# Side-chain replacements in a minibinder against a PRC-barrel protein

The target was a PRC-barrel domain-containing protein from the Terrabacteria group.

Target sequence: MANVATASLVRLGKEKDLKLADSDQDIRGFKVLDKEGAEIAQVEDLLFDESEKKVRFLMVGSGGHGPAKIGKKKKSLIPVDAIAAIDQKTVTVDQSGADIIGAPDYDPEIVEVPKEYWDRVYGWYGYYPYWGPYYRYPHWGYWSPYTRP

Starting binder sequence: QEEELSEEQEEEFDEIMEEYKQEVQEIYKEYRERKEESGEDSEEAEELFMREIEELEERLEYKMMELLQQ

This is the structural model for those sequences.
Amino acid sequence: MANVATASLVRLGKEKDLKLADSDQDIRGFKVLDKEGAEIAQVEDLLFDESEKKVRFLMVGSGGHGPAKIGKKKKSLIPVDAIAAIDQKTVTVDQSGADIIGAPDYDPEIVEVPKEYWDRVYGWYGYYPYWGPYYRYPHWGYWSPYTRP
Amino acid sequence: QEEELSEEQEEEFDEIMEEYKQEVQEIYKEYRERKEESGEDSEEAEELFMREIEELEERLEYKMMELLQQ
């Protein structure tokens, strides 16, 4: 089930004809704060589910800056389910900095991501995977990212 | 034929999912601690993890089946 659901994932930054319906919902470039308010990373891209028109993950990294807590070359995925708040230029996630730093690496250059990777991300953070039958897309009232047909 | 949950059912659904989240987080943290103590490839830690996850998923399915049949 995970491999079918994740086959529709694309990086928003690599799809030049794909854009969010409302550009104000584009949080790429925002600072990522852990649950203690510490800056850990930056949102470098969004992973978008083309089949259901939903953003599923934040792709996070250092943003190309010098030493960040997440490390200069590390990329990882944070499920959108972890988002606790989106403020001007920041995204706060309900996870510790240590958990974000230690999360499984994501290699954006790999063409075929191992199926087990997606399960490890959800297990690492303790969220219900979006391909599960009881999954509900989070509702923040202030962030509702989707694309137009 | 689309079925909407009552307000009471919505609260129960949310409680079930919050309990799942807390339990899976605990299972995974205990798994990491066991691997740190026993070494990366501990077969015992792996077996315990898989059993706990399977039991958690069975409990989730049971609770949801009961809720959705009300």

All structures and binding changes described here were computed, and none was measured in the lab.

## Trial 1

L5F, E10Q and K21Y together were predicted to be highly unfavorable for binding. In the starting binder, L5 had grazed target R136, E10 had formed a salt bridge with it, and K21 had rested on target Y127. The variant could not be placed on the target with any confidence. Neutral glutamine cannot form that salt bridge, which may have mattered, but no replacement was tested alone.

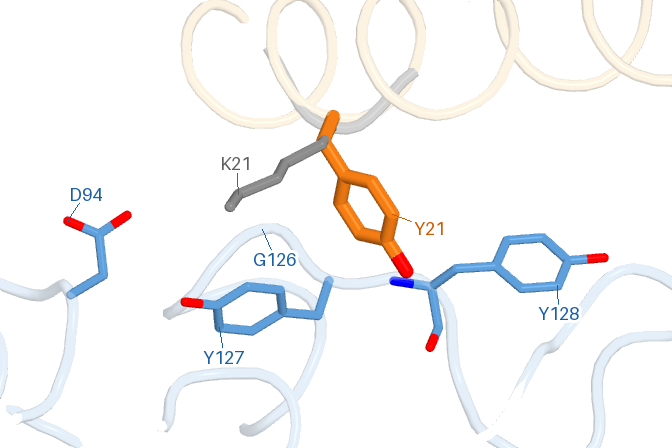
K21Y, laid onto the earlier design's pose near target D94, G126, Y127 and Y128, with the old side chain gray, the new one orange and target residues blue. Here and below, any dashes link polar atoms that lie close in one sampled model; a bond that most other predictions lack is treated as absent in the text.

## Trial 2

Y28R strengthened predicted binding. On the binder's first helix, the tyrosine had lain against target G123 and W124. Arginine kept the W124 contact and added a salt bridge to target D99, plus hydrogen bonds to Q95 and the W124 backbone. Its long stem and charged tip probably suited this pairing of an aromatic ring and an acid. The binder also shifted, bringing its Y31 onto target W124 and its E46 into a salt bridge with target R120. This variant became the parent sequence.

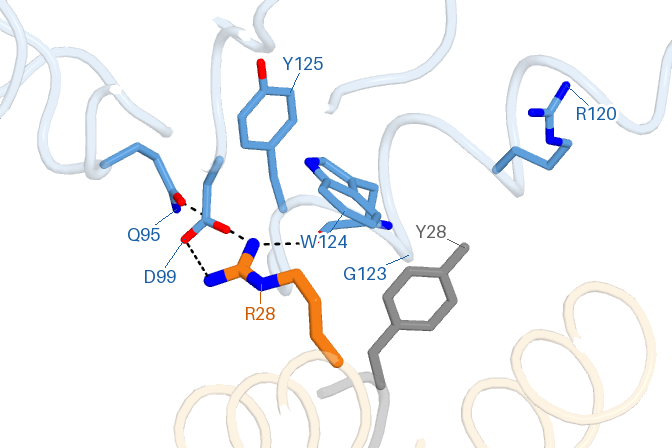
Y28R with target Q95, D99, R120, G123, W124 and Y125.

## Trial 3

Predicted affinity with F13Y was essentially unaltered. Binder F13 had touched target Y134 and R136. Tyrosine stayed against R136 and hydrogen-bonded to the backbone of both, while binder M17 lost contact with target Y134. New hydrogen bonds may simply have replaced ones to water, and the parent sequence was kept.

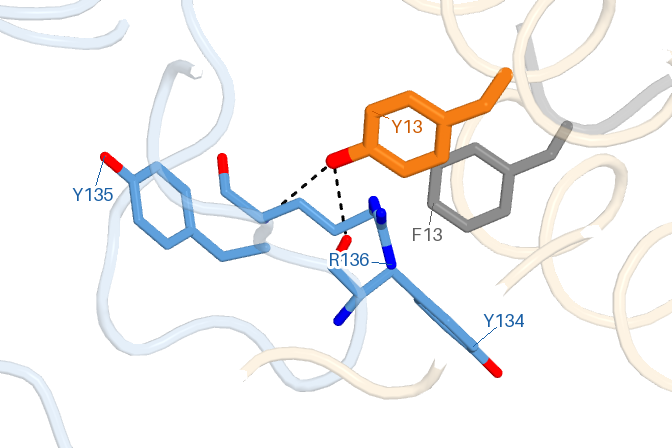
F13Y with target Y134, Y135 and R136.

## Trial 4

With I53S in place, the binder underperformed the parent sequence in the prediction. Both side chains at this second-helix position only brushed target G123. However, binder M17 and E61 came off target Y134, and binder E57 left target P129. Isoleucine may have supported the helix pair in a way that small, polar serine could not.

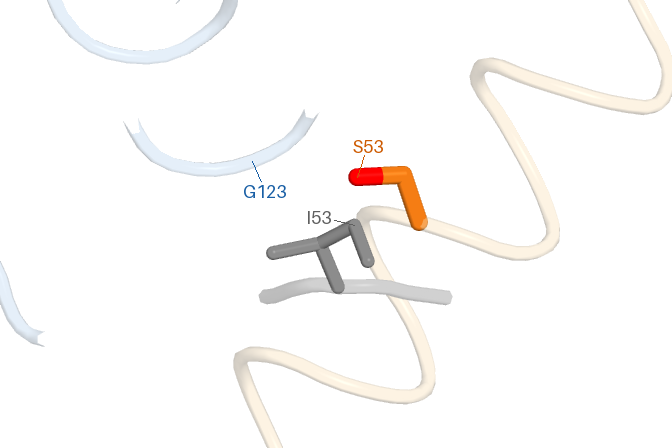
I53S beside target G123.

## Trial 5

According to the model, E3F with R32M likely enhanced binding. E3, in the binder's N-terminal loop, had made no lasting contact, whereas phenylalanine reached target Y134 and R136, both good partners for a ring. M32 gave up the old arginine's salt bridge to target D99 but stayed on W124, and binder K21 gained a salt bridge to target D94. The credit could not be divided, and both replacements entered the parent sequence.

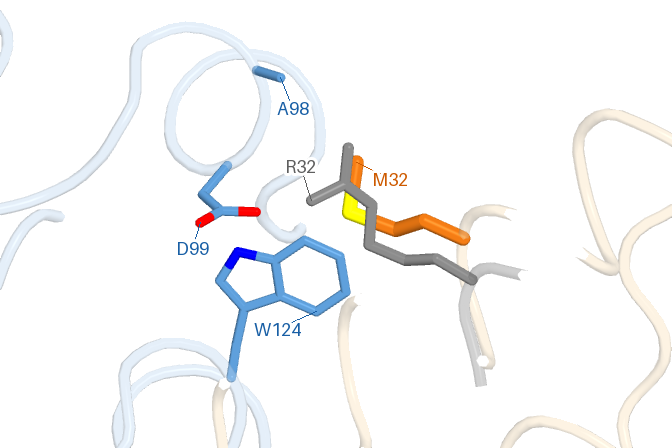
R32M with target A98, D99 and W124.

## Trial 6

The combination of F13Y, K21H and M64F was predicted to be neutral for binding. Binder H21 traded the lysine's salt bridge with target D94 for hydrogen bonds to the Y125 and G126 backbone. Binder Y13 added a hydrogen bond to the backbone of target Y134, a residue that F64 touched as methionine had. Gains and losses may have balanced, and the parent sequence stayed.

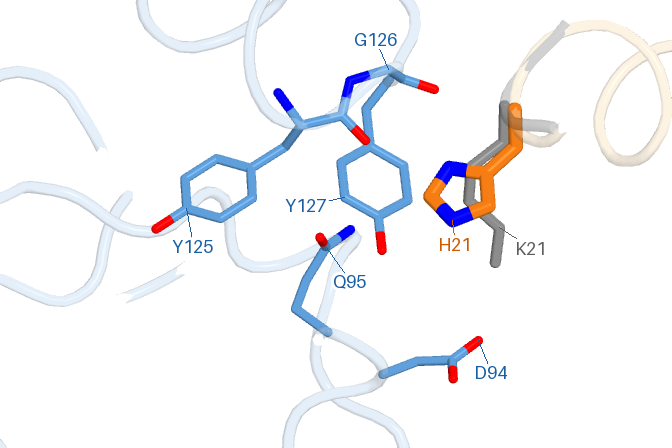
K21H with target D94, Q95, Y125, G126 and Y127.

## Trial 7

M64F with M65Y left predicted binding about the same. On the binder's second helix, F64 touched target Y128 as well as Y134, while Y65 remained as marginal to Y134 as methionine had been. Binder Y20 meanwhile lost target Y127. The extra rings apparently offered no net advantage, and neither was kept.

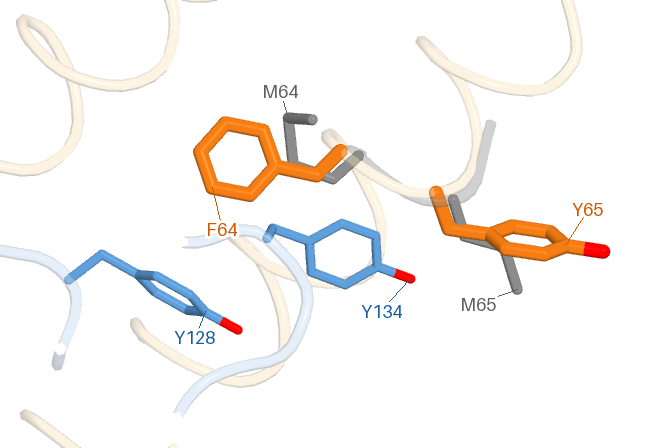
M64F and M65Y with target Y128 and Y134.

## Trial 8

Computed affinity was largely unaltered by E18R, K21H and M64F. Binder E18 had no regular partner, but arginine hydrogen-bonded to the backbone of target R148, bringing two positive charges together. Binder H21 again swapped the salt bridge for backbone hydrogen bonds and also touched target Y146, while F64 stayed on target Y134. Reaching the target's C-terminal stretch brought no evident benefit, so the parent sequence remained.

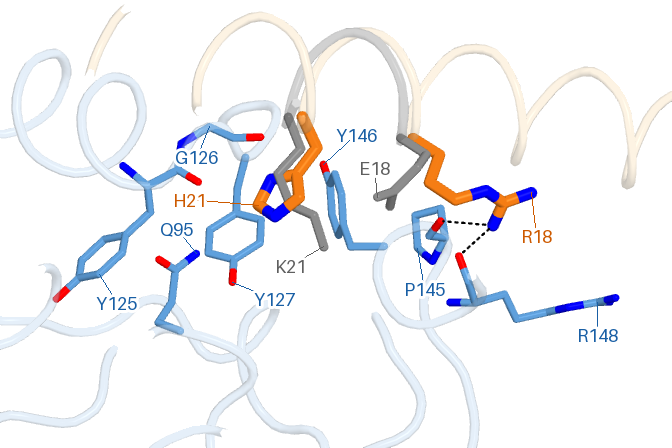
K21H and E18R with target Q95, Y125, G126, Y127, P145, Y146 and R148.

## Trial 9

Carrying M32L, E61Y and M65Y, the binder fell far behind the parent sequence in predicted binding. Binder E61 had hydrogen-bonded to target Y128 and lain against both Y128 and Y134, but tyrosine retained only Y134. Binder E57 also lost target Y128 and P129. With L32 still on target W124 and Y65 still peripheral, position 61 was the likeliest cause, though it was not isolated.

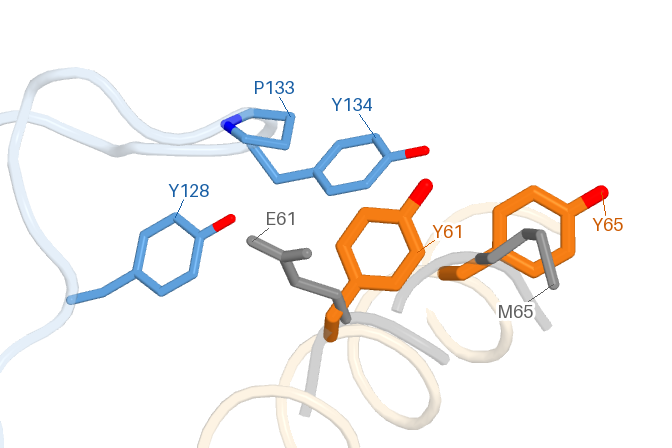
E61Y and M65Y with target Y128, P133 and Y134.

## Trial 10

The model indicated that E2D, L5A and F49M likely diminished binding. Binder position 2 was unengaged either way. A5 lost the leucine's faint contact with target R136, and M49 lost the phenylalanine's contact with target W124. Binder F3 also left target Y134 and R136. Either a looser N-terminal loop or the missing ring at position 49 could have been responsible.

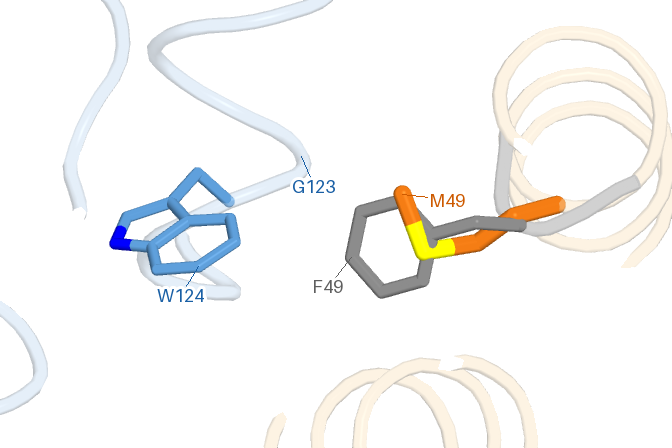
F49M with target G123 and W124.

## Trial 11

M64F alone had a neutral predicted effect on binding. Phenylalanine met target Y134 just as methionine had, with small gains and losses elsewhere. This binder position seemed to accept either hydrophobic side chain, and the parent sequence kept methionine.

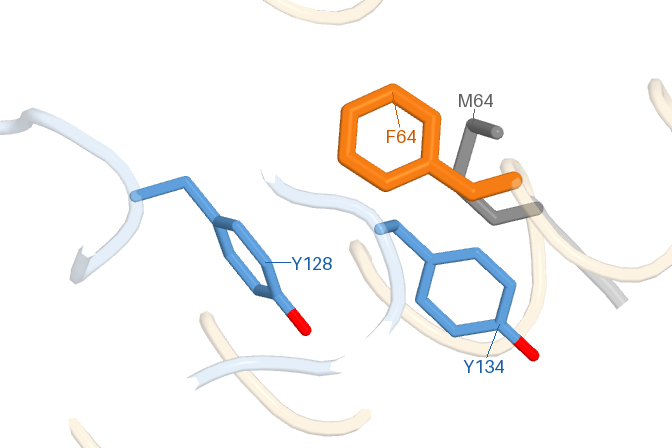
M64F with target Y128 and Y134.

## Trial 12

E2F, M32D and E61L greatly weakened predicted binding. Binder F2 found no partner, D32 kept little of the methionine's contact with target W124, and L61 held target Y134 but lost Y128 and its hydrogen bond. The binder moved, and its F3 disengaged. Aspartate is short and charged, a poor cover for tryptophan, so damage at both positions 32 and 61 was plausible.

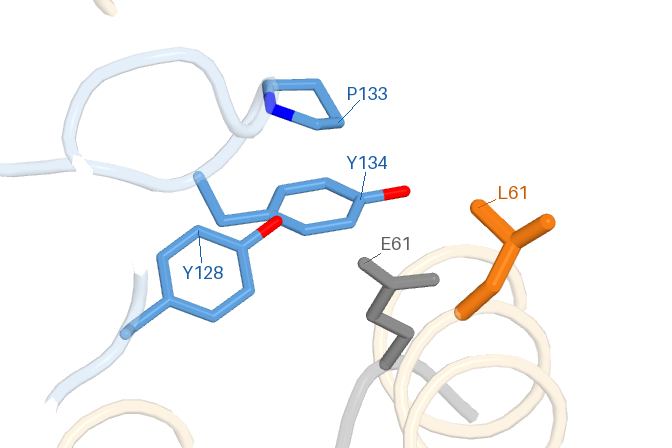
E61L with target Y128, P133 and Y134.

## Trial 13

Predicted affinity was severely compromised by K21A with R28Y. The binder lost its salt bridges to target D94 and D99 and docked differently, with its Y28 against the target loop from G126 to P129 and its A21 just reaching target R136. The two charges may have helped set the orientation. Reverting position 28 agreed with trial 2, although K21A could have contributed too.

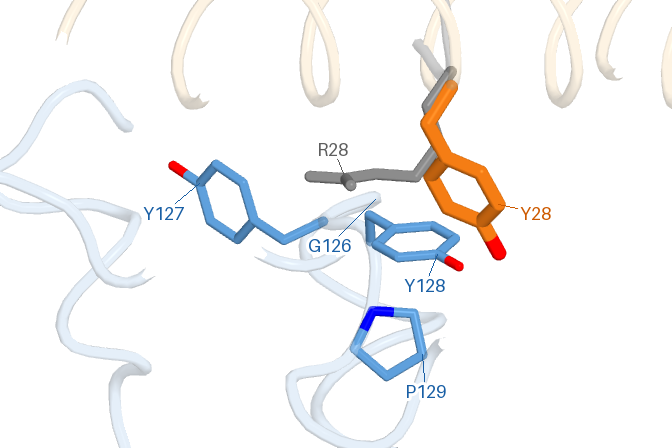
R28Y with target G126, Y127, Y128 and P129, the old binder laid onto the new pose.

## Trial 14

With E57S in place, the binder was predicted to underperform the parent sequence. On the second helix, glutamate had lain against target Y128 and P129, and serine reached neither. Binder M50 also lost target D119. The glutamate's length probably mattered here, since its carbon stem could cover ring surfaces.

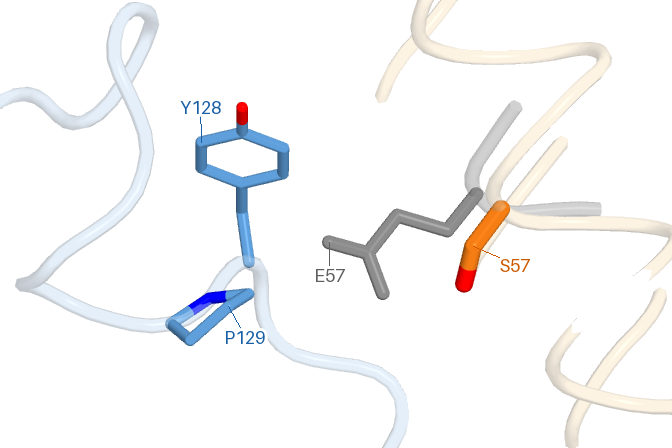
E57S with target Y128 and P129.

## Trial 15

By the model's account, E18R with L60T likely diminished binding a great deal. Binder position 18 made no contact before or after, while T60 lost the leucine's hold on target Y128. E18R had been tolerated among other replacements in trial 8, so suspicion fell on threonine, which is shorter, more polar and less suited to helices than leucine.

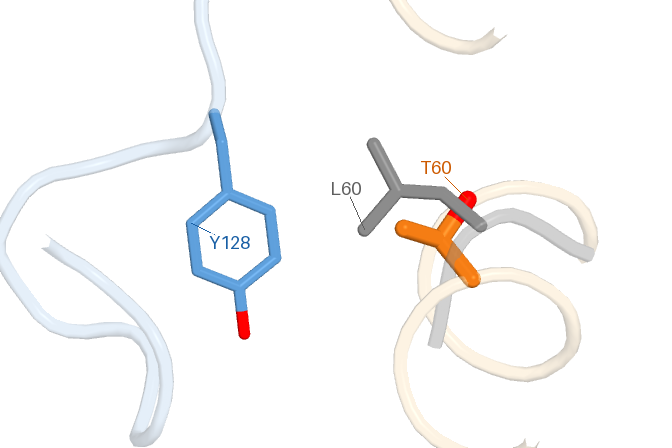
L60T beside target Y128.

## Trial 16

E2K was computed to be neutral for binding and was not kept. Neither side chain engaged the target consistently, which probably explained why a charge reversal this near the binder's N-terminus mattered so little.

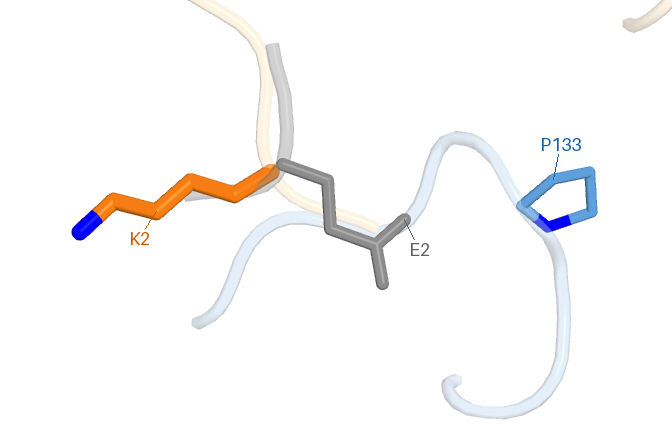
E2K with target P133.

## Trial 17

F3S with L60Y sharply weakened predicted binding. Binder S3 lost the phenylalanine's contacts with target Y134 and R136. Y60 still touched target Y128, but binder M17 no longer did. The missing ring at position 3, crowding by the bulkier residue at 60, or both could have accounted for the drop.

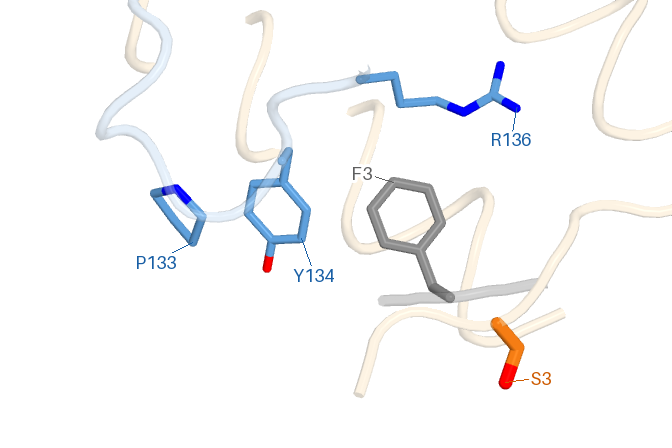
F3S with target P133, Y134 and R136.

## Trial 18

Expected affinity was compromised by Q1Y, M50R and M65V. Binder position 1 stayed free, and position 65 stayed at the edge of target Y134. Binder M50 had rested against target D119 and R120, whereas arginine put a positive charge beside R120, and binder E46 lost its close contact with that residue. Repulsion was a reasonable explanation, though M50R was not tested alone.

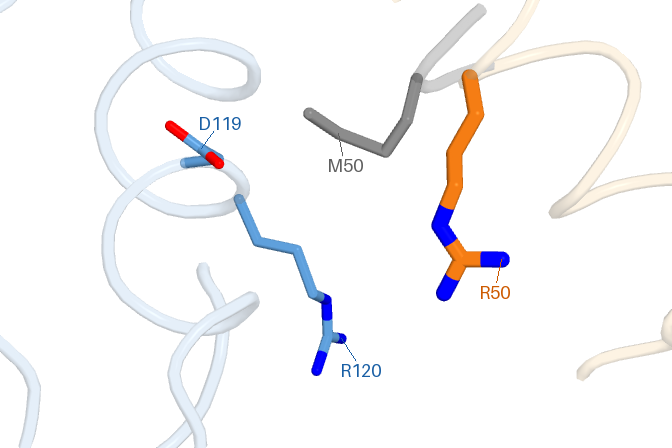
M50R with target D119 and R120.

## Trial 19

With K21H, V24A and E46L in place, the binder outperformed the parent sequence in the prediction. Binder H21 gave up the salt bridge to target D94, hydrogen-bonded to the G126 backbone and stayed on Y127. A24 kept the valine's contact with target G126, and L46 lay against target R120 without the former salt bridge. Binder Y20 gained target Y128, and binder F49 gained target G123.

K21H had appeared in two neutral combinations, suggesting that the gain involved A24 or L46. Alanine might have allowed a closer approach to the glycine, and leucine might have covered the arginine's stem better. All three replacements were carried forward.

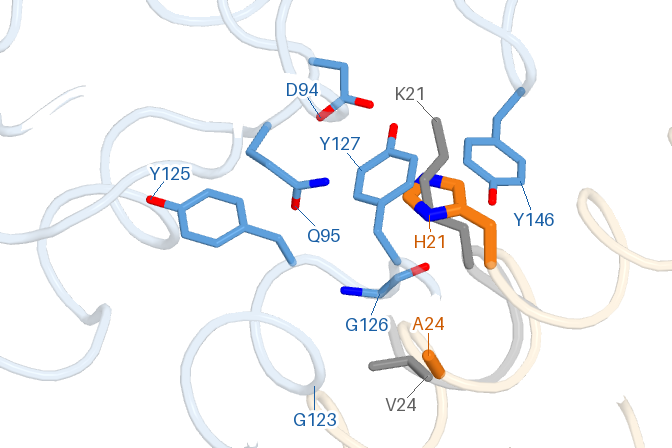
K21H and V24A with target D94, Q95, G123, Y125, G126, Y127 and Y146.

## The final design and what the target favors

Trial 19 gave the best design overall, with a confidently modelled interface and far better predicted binding than the start. It carried E3F, K21H, V24A, Y28R, R32M and E46L.

Final binder sequence: QEFELSEEQEEEFDEIMEEYHQEAQEIRKEYMERKEESGEDSEEALELFMREIEELEERLEYKMMELLQQ

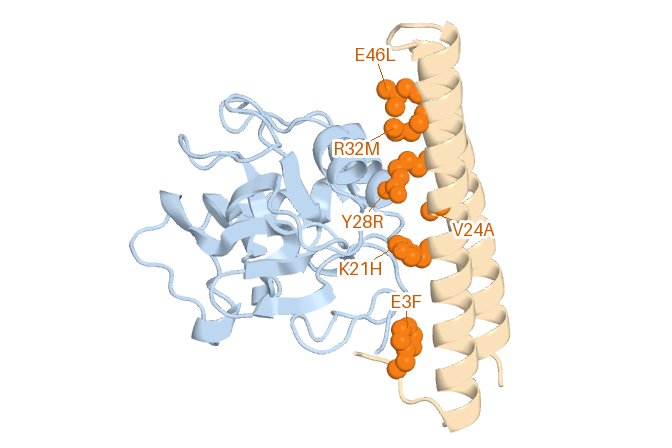
The final complex, with the target pale blue, the binder pale orange and side chains that differ from the start as orange spheres.

The predictions favored two helices covering the target's aromatic residues, held by a few polar contacts. The clearest preference was arginine at binder position 28, which reached target Q95, D99 and W124 together. Binder Y31 and M32 completed the cover over W124.

Around target Y128 and Y134, the favored binder had hydrophobic M17, Y20, L60 and M64 (or phenylalanine at 64), along with long glutamates at 57 and 61. Binder F3 added a ring against target Y134, while binder E10 and F13 met target R136. Binder I53 mattered despite little direct contact. On evidence from combined replacements only, the predictions also favored binder H21 and small A24 by target G126, and uncharged L46 and M50 by target R120.

The predictions argued against serine at binder positions 53 and 57. Less directly, they argued against changing L60 or E61, removing the rings at 3 or 49, or placing aspartate at 32 or arginine at 50. Extra hydrogen bonds or aromatic rings did not reliably improve predicted binding.